Biochemist: The binder covers a largely helical face of a WXG100 family type VII secretion target from Chloroflexota, with hydrophobic patches bordered by polar and charged side chains.

The target sequence: MPEIRANPSALEASASVIESNASIIQRELRAANDLLSSLRRTFIGQRAESFFRQYDAAFAEMQGVVAQMQGLAEELRQSARALRAADQG

The starting binder, an 88-residue minibinder: MKSKRFLKRLKRAEKAYKAIEDFADDWIDEEDDDDGEIIKKVLKILGRVVPRQFRNFEEYLEIKGGVRRTFGDDDDDDDDEEEEEEEE

Modelled complex:
Amino acid sequence: MPEIRANPSALEASASVIESNASIIQRELRAANDLLSSLRRTFIGQRAESFFRQYDAAFAEMQGVVAQMQGLAEELRQSARALRAADQG
Amino acid sequence: MKSKRFLKRLKRAEKAYKAIEDFADDWIDEEDDDDGEIIKKVLKILGRVVPRQFRNFEEYLEIKGGVRRTFGDDDDDDDDEEEEEEEE
């Protein structure tokens, strides 16, 4: 496995990948909600209610992970700024 | 950022997805085509989300590991437990 050296550009590139993937996931989760909106109107009964409860719980967990991904990206950008400041100072 | 707290959230999301998948697999075979197709599409979307979130975390860990190797510094969070896991 090649050794990955931390430098400001590498940190920023990884942050951008993480943010891009977070955006893709948010769009996919919205698409899933849109698909289910039609099913919520027609899909009725005890199984339907159980499915929607489990879906809503999973959706909430996945959205929470998206928010944390954005936090990880910001952490990497802060590290890049710190490295540049150390080199310049 | 607490790598172990993030990983716990990822594992909860994965477990929740697998629970839906298991629940829906028995049910999809019993439903008519239109409703079953919508459920299949939703499961396919969620099935892409969880692995992508894990790959994103692996990317973060890889670059974070490079920071450790380059500067020799650690975060103050749960990295010590990760070192114990690497001992075998």

Structural biologist: Two binder helices lie along that face. All structures and binding outcomes here are computed, not measured. Each candidate carries swaps in the binder and is compared with the parent, the best design so far.

Biochemist: In the first helix, F23 rests on target R47, S50 and F51; in the second, G66 grazes target I4 and A6. Does the binder do better with F23→K and G66→I?

Structural biologist: Yes, predicted binding is better, and this becomes the parent. K23 only brushes target S50 and Q54, while binder W27 gains contact with both and hydrogen-bonds to the target's R47 backbone. I66 settles against target I4, R5 and A6. Added hydrophobic surface plausibly helps, though neither swap is tested alone.

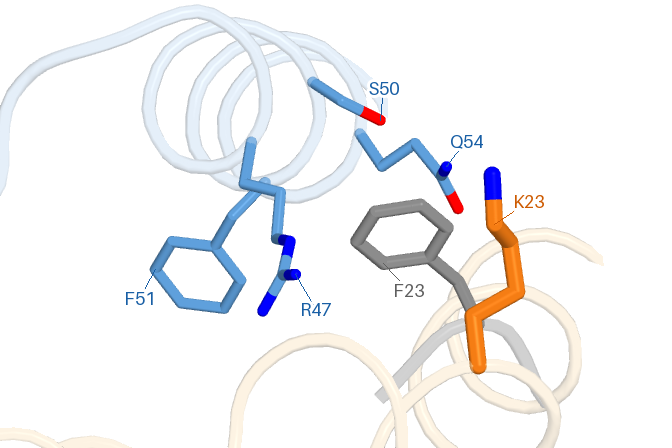
F23→K near target R47, S50, F51 and Q54, with the old side chain gray, the new one orange and target residues blue. Dashes in these pictures mark polar contacts in a single prediction; the text follows the consensus of the predictions, so the two can differ.

Biochemist: In the second helix, Q53 touches target I25, V65 and M69 and hydrogen-bonds to the M62 backbone. I66 covers target I4 to A6, and V67 meets target L11. Should Q53→Y, I66→E and V67→A keep, gain or lose binding?

Structural biologist: They are predicted to lose binding. Y53 keeps glutamine's contacts and adds target V66, but E66 and A67 make no lasting contact. Giving up those hydrophobic side chains is the likelier cost.

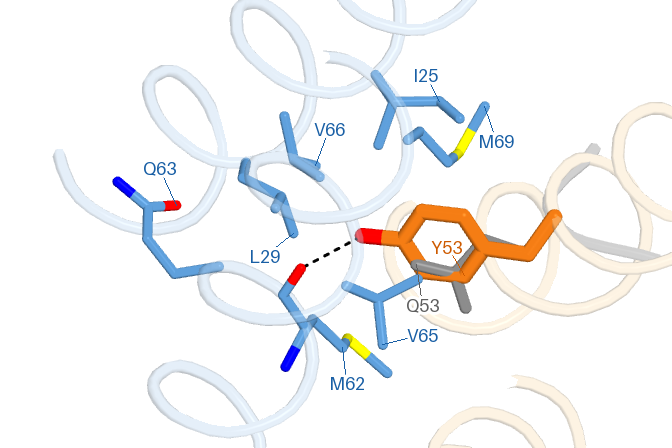
Q53→Y among target I25, M62, V65, V66 and M69.

Biochemist: A16 sits against target A58. R52 lies along target I24 and I25 and hydrogen-bonds to N21. What happens with A16→S and R52→Y?

Structural biologist: Predicted binding gets weaker. S16 still meets target A58, and Y52 retains target I24 and I25 but loses N21. Binder N56 also lets go of target I18. A rigid ring may suit this partly polar spot less than flexible arginine.

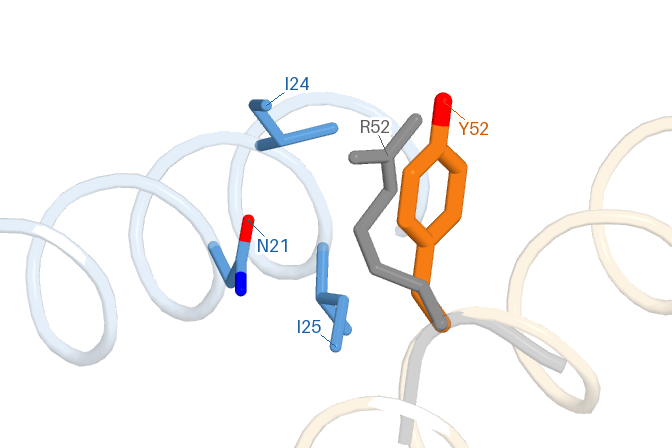
R52→Y beside target N21, I24 and I25.

Biochemist: L10 leans on target V65, and A16 on target A58. Do L10→K and A16→M reduce binding?

Structural biologist: Yes, sharply, in the prediction. M16 spreads over target A57, A58 and E61, but K10 hardly reaches V65. A charge beside that hydrophobic residue could be costly, as could extra bulk at position 16.

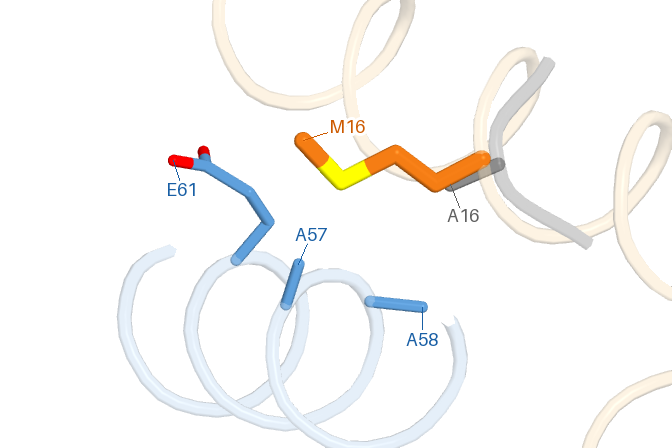
A16→M against target A57, A58 and E61.

Biochemist: V42 nestles among target A32, L35, L36 and Y55, while Y60 touches target L72. Is binding better with V42→Y and Y60→T?

Structural biologist: No, it is predicted to be far worse, with no reliable placement of the binder. Tyrosine may be too large for valine's niche and threonine too short to reach target L72, but there are no trustworthy contacts to check.

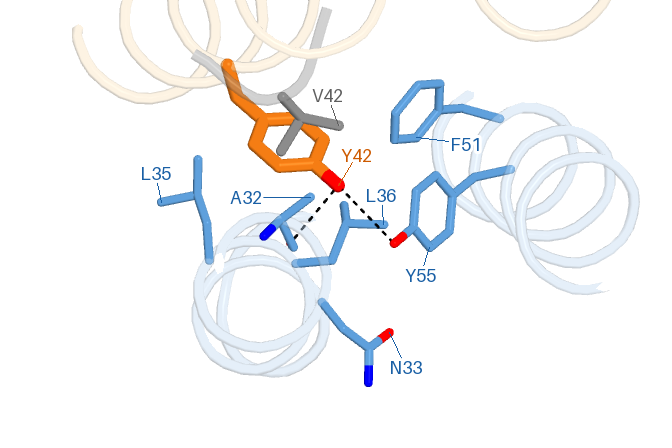
V42→Y near target A32, L35, L36 and Y55.

Biochemist: L10 meets target V65, A13 meets target E61 and M62, and I39 meets target L39, F43 and F51. What is the forecast for L10→Q, A13→N and I39→L?

Structural biologist: A large loss of binding is likely. Q10 scarcely touches target V65, N13 keeps alanine's partners, and the new leucine misses target F43. Polar side chains at 10 again accompany a steep drop, suggesting a preference for hydrophobic ones, though the other swaps may contribute.

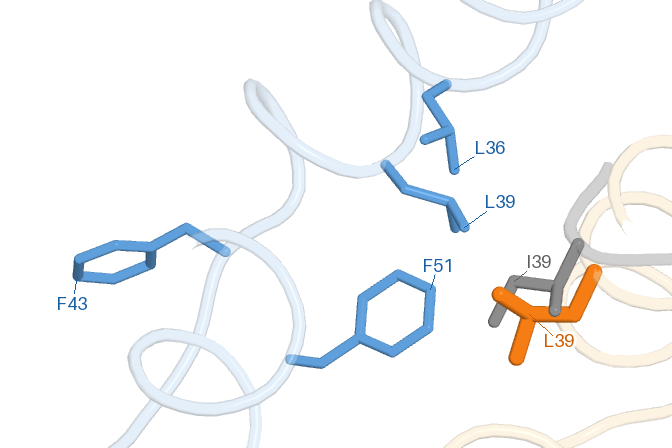
I39→L beside target L36, L39, F43 and F51.

Biochemist: R12 forms a salt bridge with target E61, and R48 with target E28. Where do R12→K and R48→I leave us?

Structural biologist: Predicted binding is roughly unchanged, so the parent stays. K12 preserves the bridge to target E61. I48 has no steady partner, but binder R52 leaves target N21 to pair with E28, which may compensate.

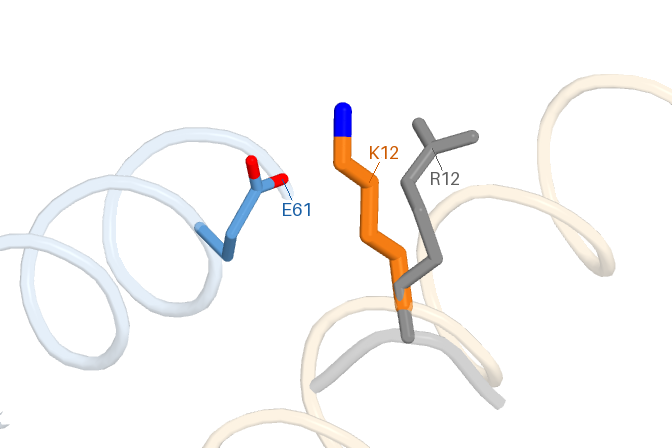
R12→K next to target E61.

Biochemist: I45 lies on target E28, A31 and A32, V49 on target I25 and M62, and Y60 on target L72. Do I45→L, V49→E and Y60→N weaken binding?

Structural biologist: Yes, the predicted drop is large, and the binder shifts. L45 keeps target A31 and A32, N60 loses steady contact, and E49 sits near target E28, whose bridge to binder R48 disappears. Repulsion between the glutamates is a plausible contributor.

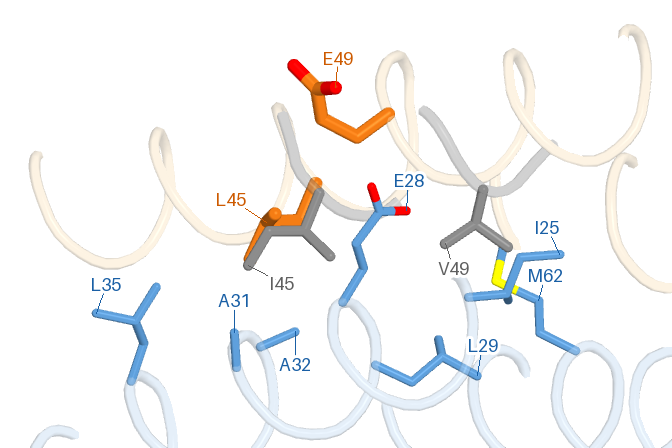
I45→L and V49→E near target I25, E28, A31, A32 and M62.

Biochemist: R9 bridges to target E61 and lies over G64 and V65. R52 contacts target N21, I24 and I25, and Y60 target L72. Do R9→K, R52→L and Y60→R improve binding?

Structural biologist: No, the prediction is worse. K9 trades its partners for target Q68, L52 holds only target I25, and R60 still reaches target L72. Losing both arginines' polar interactions probably matters.

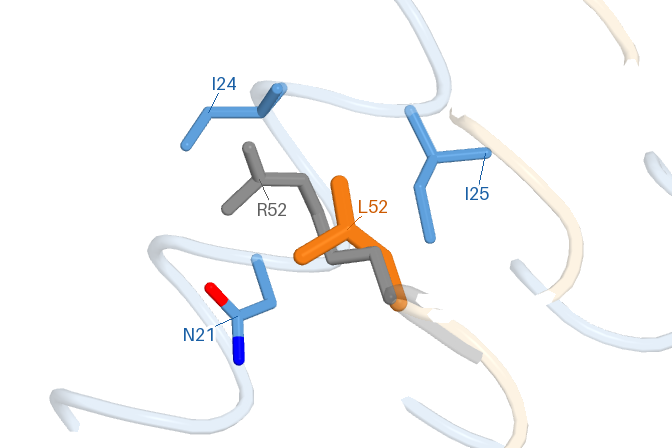
R52→L beside target N21, I24 and I25.

Biochemist: Again, L10 touches target V65, I45 target E28, A31 and A32, and V49 target I25 and M62. Would L10→P, I45→L and V49→F keep, gain or lose binding?

Structural biologist: They are expected to lose it. All the swapped positions keep their partners, and F49 adds target V65. However, binder F6 slips off target V65 and M69. Proline lacks the backbone hydrogen a helix needs, so it may distort that stretch.

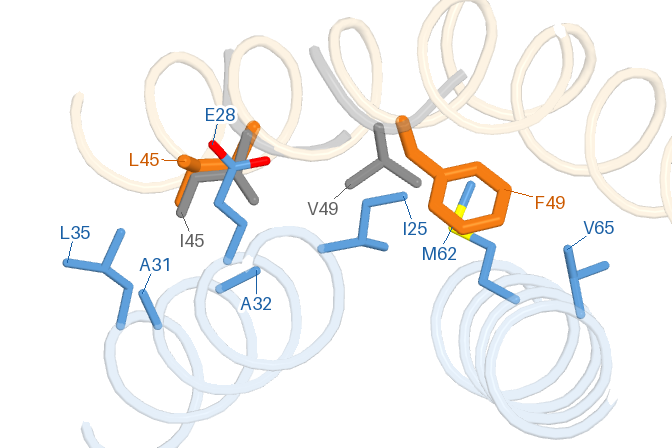
I45→L and V49→F among target I25, E28, A31, A32, M62 and V65.

Biochemist: R9 and R12 both form salt bridges with target E61. What follows from R9→I and R12→P?

Structural biologist: Binding weakens in the model. I9 touches target V65 and Q68, and P12 still touches target E61, but both bridges are gone. Leaving that glutamate unpaired may hurt, and proline could also strain the helix.

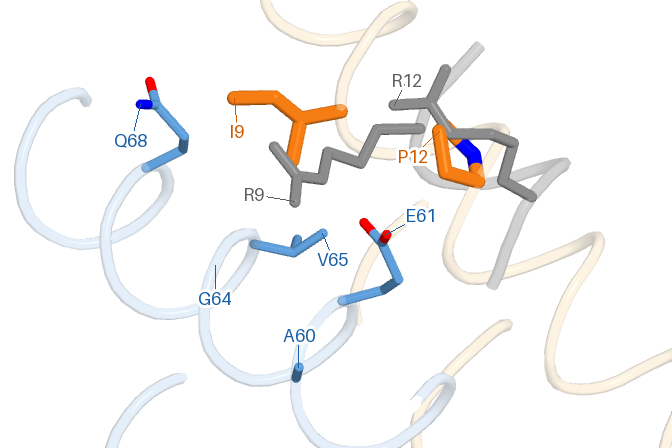
R9→I and R12→P near target E61, G64, V65 and Q68.

Biochemist: L46 rests on target Y55 and M62, R48 pairs with target E28, and I63 fits against target L11, S14 and L76. Do L46→P, R48→N and I63→Y reduce binding?

Structural biologist: Yes, drastically by prediction, and no dependable complex emerges. A mid-helix proline or a crowded tyrosine seems a likelier cause than losing R48, whose replacement was tolerated earlier.

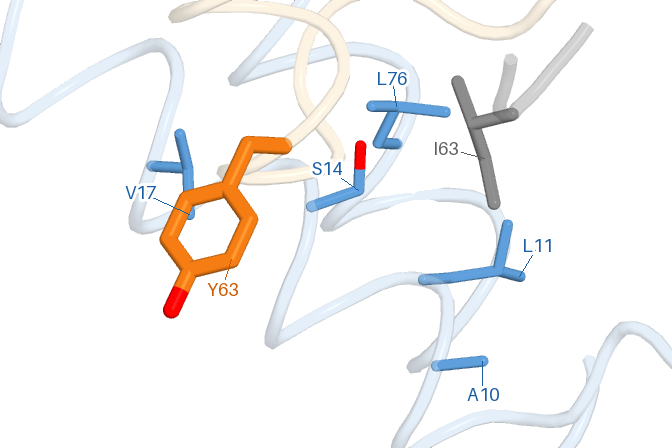
I63→Y, laid onto the parent's pose, near target A10, L11, S14 and L76.

Biochemist: Take R48, the partner of target E28, and T70, which touches target A6. Is binding better with R48→D and T70→V?

Structural biologist: No, it is predicted to be about the same, and the parent stands. D48 makes no stable contact, and V70 just skims target A6. Binder R52 again switches from target N21 to E28, so position 48 looks forgiving when that arginine can step in.

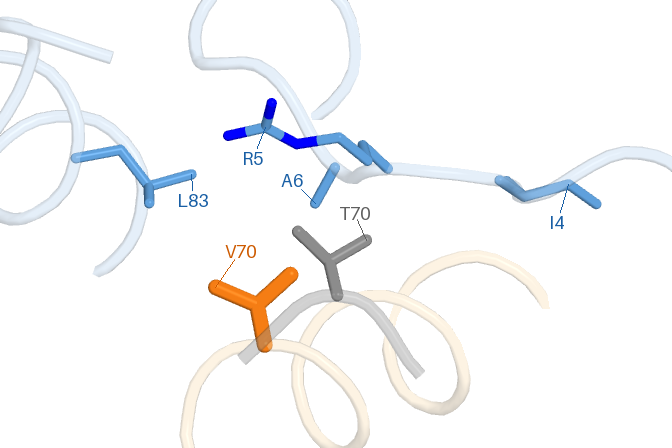
T70→V near target I4, R5, A6 and L83.

Biochemist: I38 contacts target L35 and L39, I39 target L39, F43 and F51, and I63 target L11, S14 and L76. Which way should I38→V, I39→Y and I63→Y move binding?

Structural biologist: Toward a large predicted loss, with the binder's position uncertain. Both candidates containing Y63 behave this way, which suggests crowding there, but Y39 could also overfill its site.

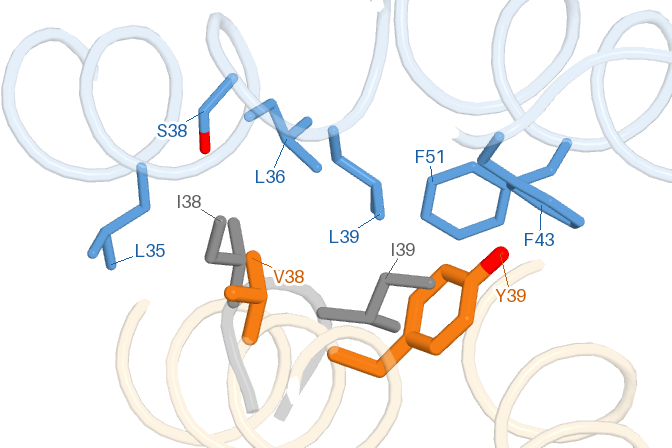
I39→Y and I38→V near target L35, L39, F43 and F51.

Biochemist: A13 sits against target E61 and M62, and V67 against target L11. Q53 touches target I25, V65 and M69 and bonds to the M62 backbone. What happens with A13→K, Q53→L and V67→I?

Structural biologist: Predicted binding gets much weaker, and no convincing arrangement appears. Lysine may not fit where alanine does, and leucine's side chain cannot make glutamine's hydrogen bond. Both explanations are tentative.

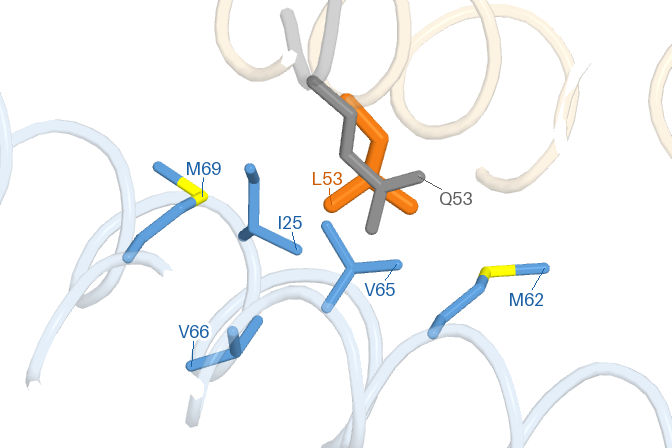
Q53→L among target I25, M62, V65 and M69.

Biochemist: A19 grazes target Q54, and I38 touches target L35 and L39. N56 contacts target M69 and hydrogen-bonds to N21 and the I18 backbone. Do A19→K, I38→L and N56→S reduce binding?

Structural biologist: No, they increase predicted binding, making this the parent. K19 still only grazes target Q54, L38 keeps target L39, and S56 touches target I18 and retains the N21 bond. Binder D35 gains target F43, while binder L10 leaves target V65. These contacts don't readily explain the gain.

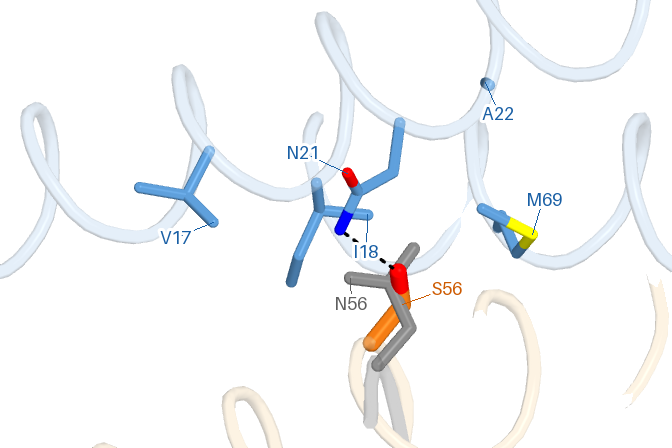
N56→S near target V17, I18, N21 and M69.

Biochemist: Which design comes out best overall?

Structural biologist: That one, carrying A19→K, F23→K, I38→L, N56→S and G66→I. It is predicted to bind far better than the start, with a confidently modelled interface.

Its sequence: MKSKRFLKRLKRAEKAYKKIEDKADDWIDEEDDDDGELIKKVLKILGRVVPRQFRSFEEYLEIKGIVRRTFGDDDDDDDDEEEEEEEE

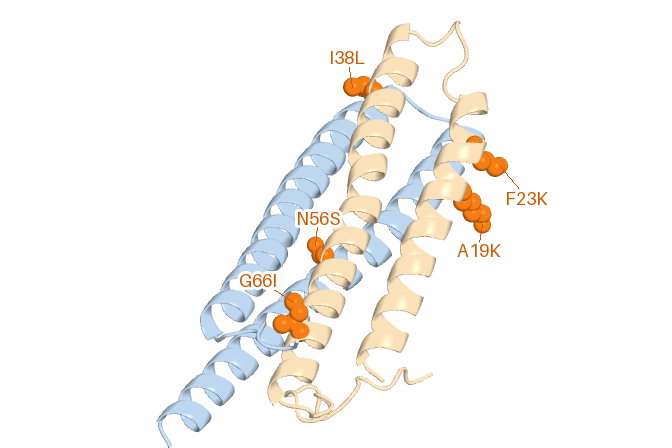
The final complex, with the target pale blue, the binder pale orange and side chains that differ from the start as orange spheres.

Biochemist: So what does this target want from a binder?

Structural biologist: The predictions favor a hydrophobic stripe of moderately sized side chains. Binder I39, V42, I45, L46 and V49 cover the target from I25 and A32 to F51, Y55 and M62, while I63, I66 and V67 cover target A6, L11 and L76. Aromatics serve at binder F6, against target M69 and L72; W27, against target F43 and F51; and Y60, against target L72 and L76.

They also favor positive charge at binder 9 and 12 for target E61, and arginine at 52 for target N21 or E28. Hydrogen-bonding side chains fit at binder 53 and 56, facing the target's M62 backbone and N21. Binder 13 and 16 seem best left as alanine, while 48 tolerates change.

Because swaps come in groups, the warnings are inferences: avoid helical prolines, polar residues at binder 10, glutamate at 49 near target E28, and tyrosine in the snug sites at 39, 42 and 63.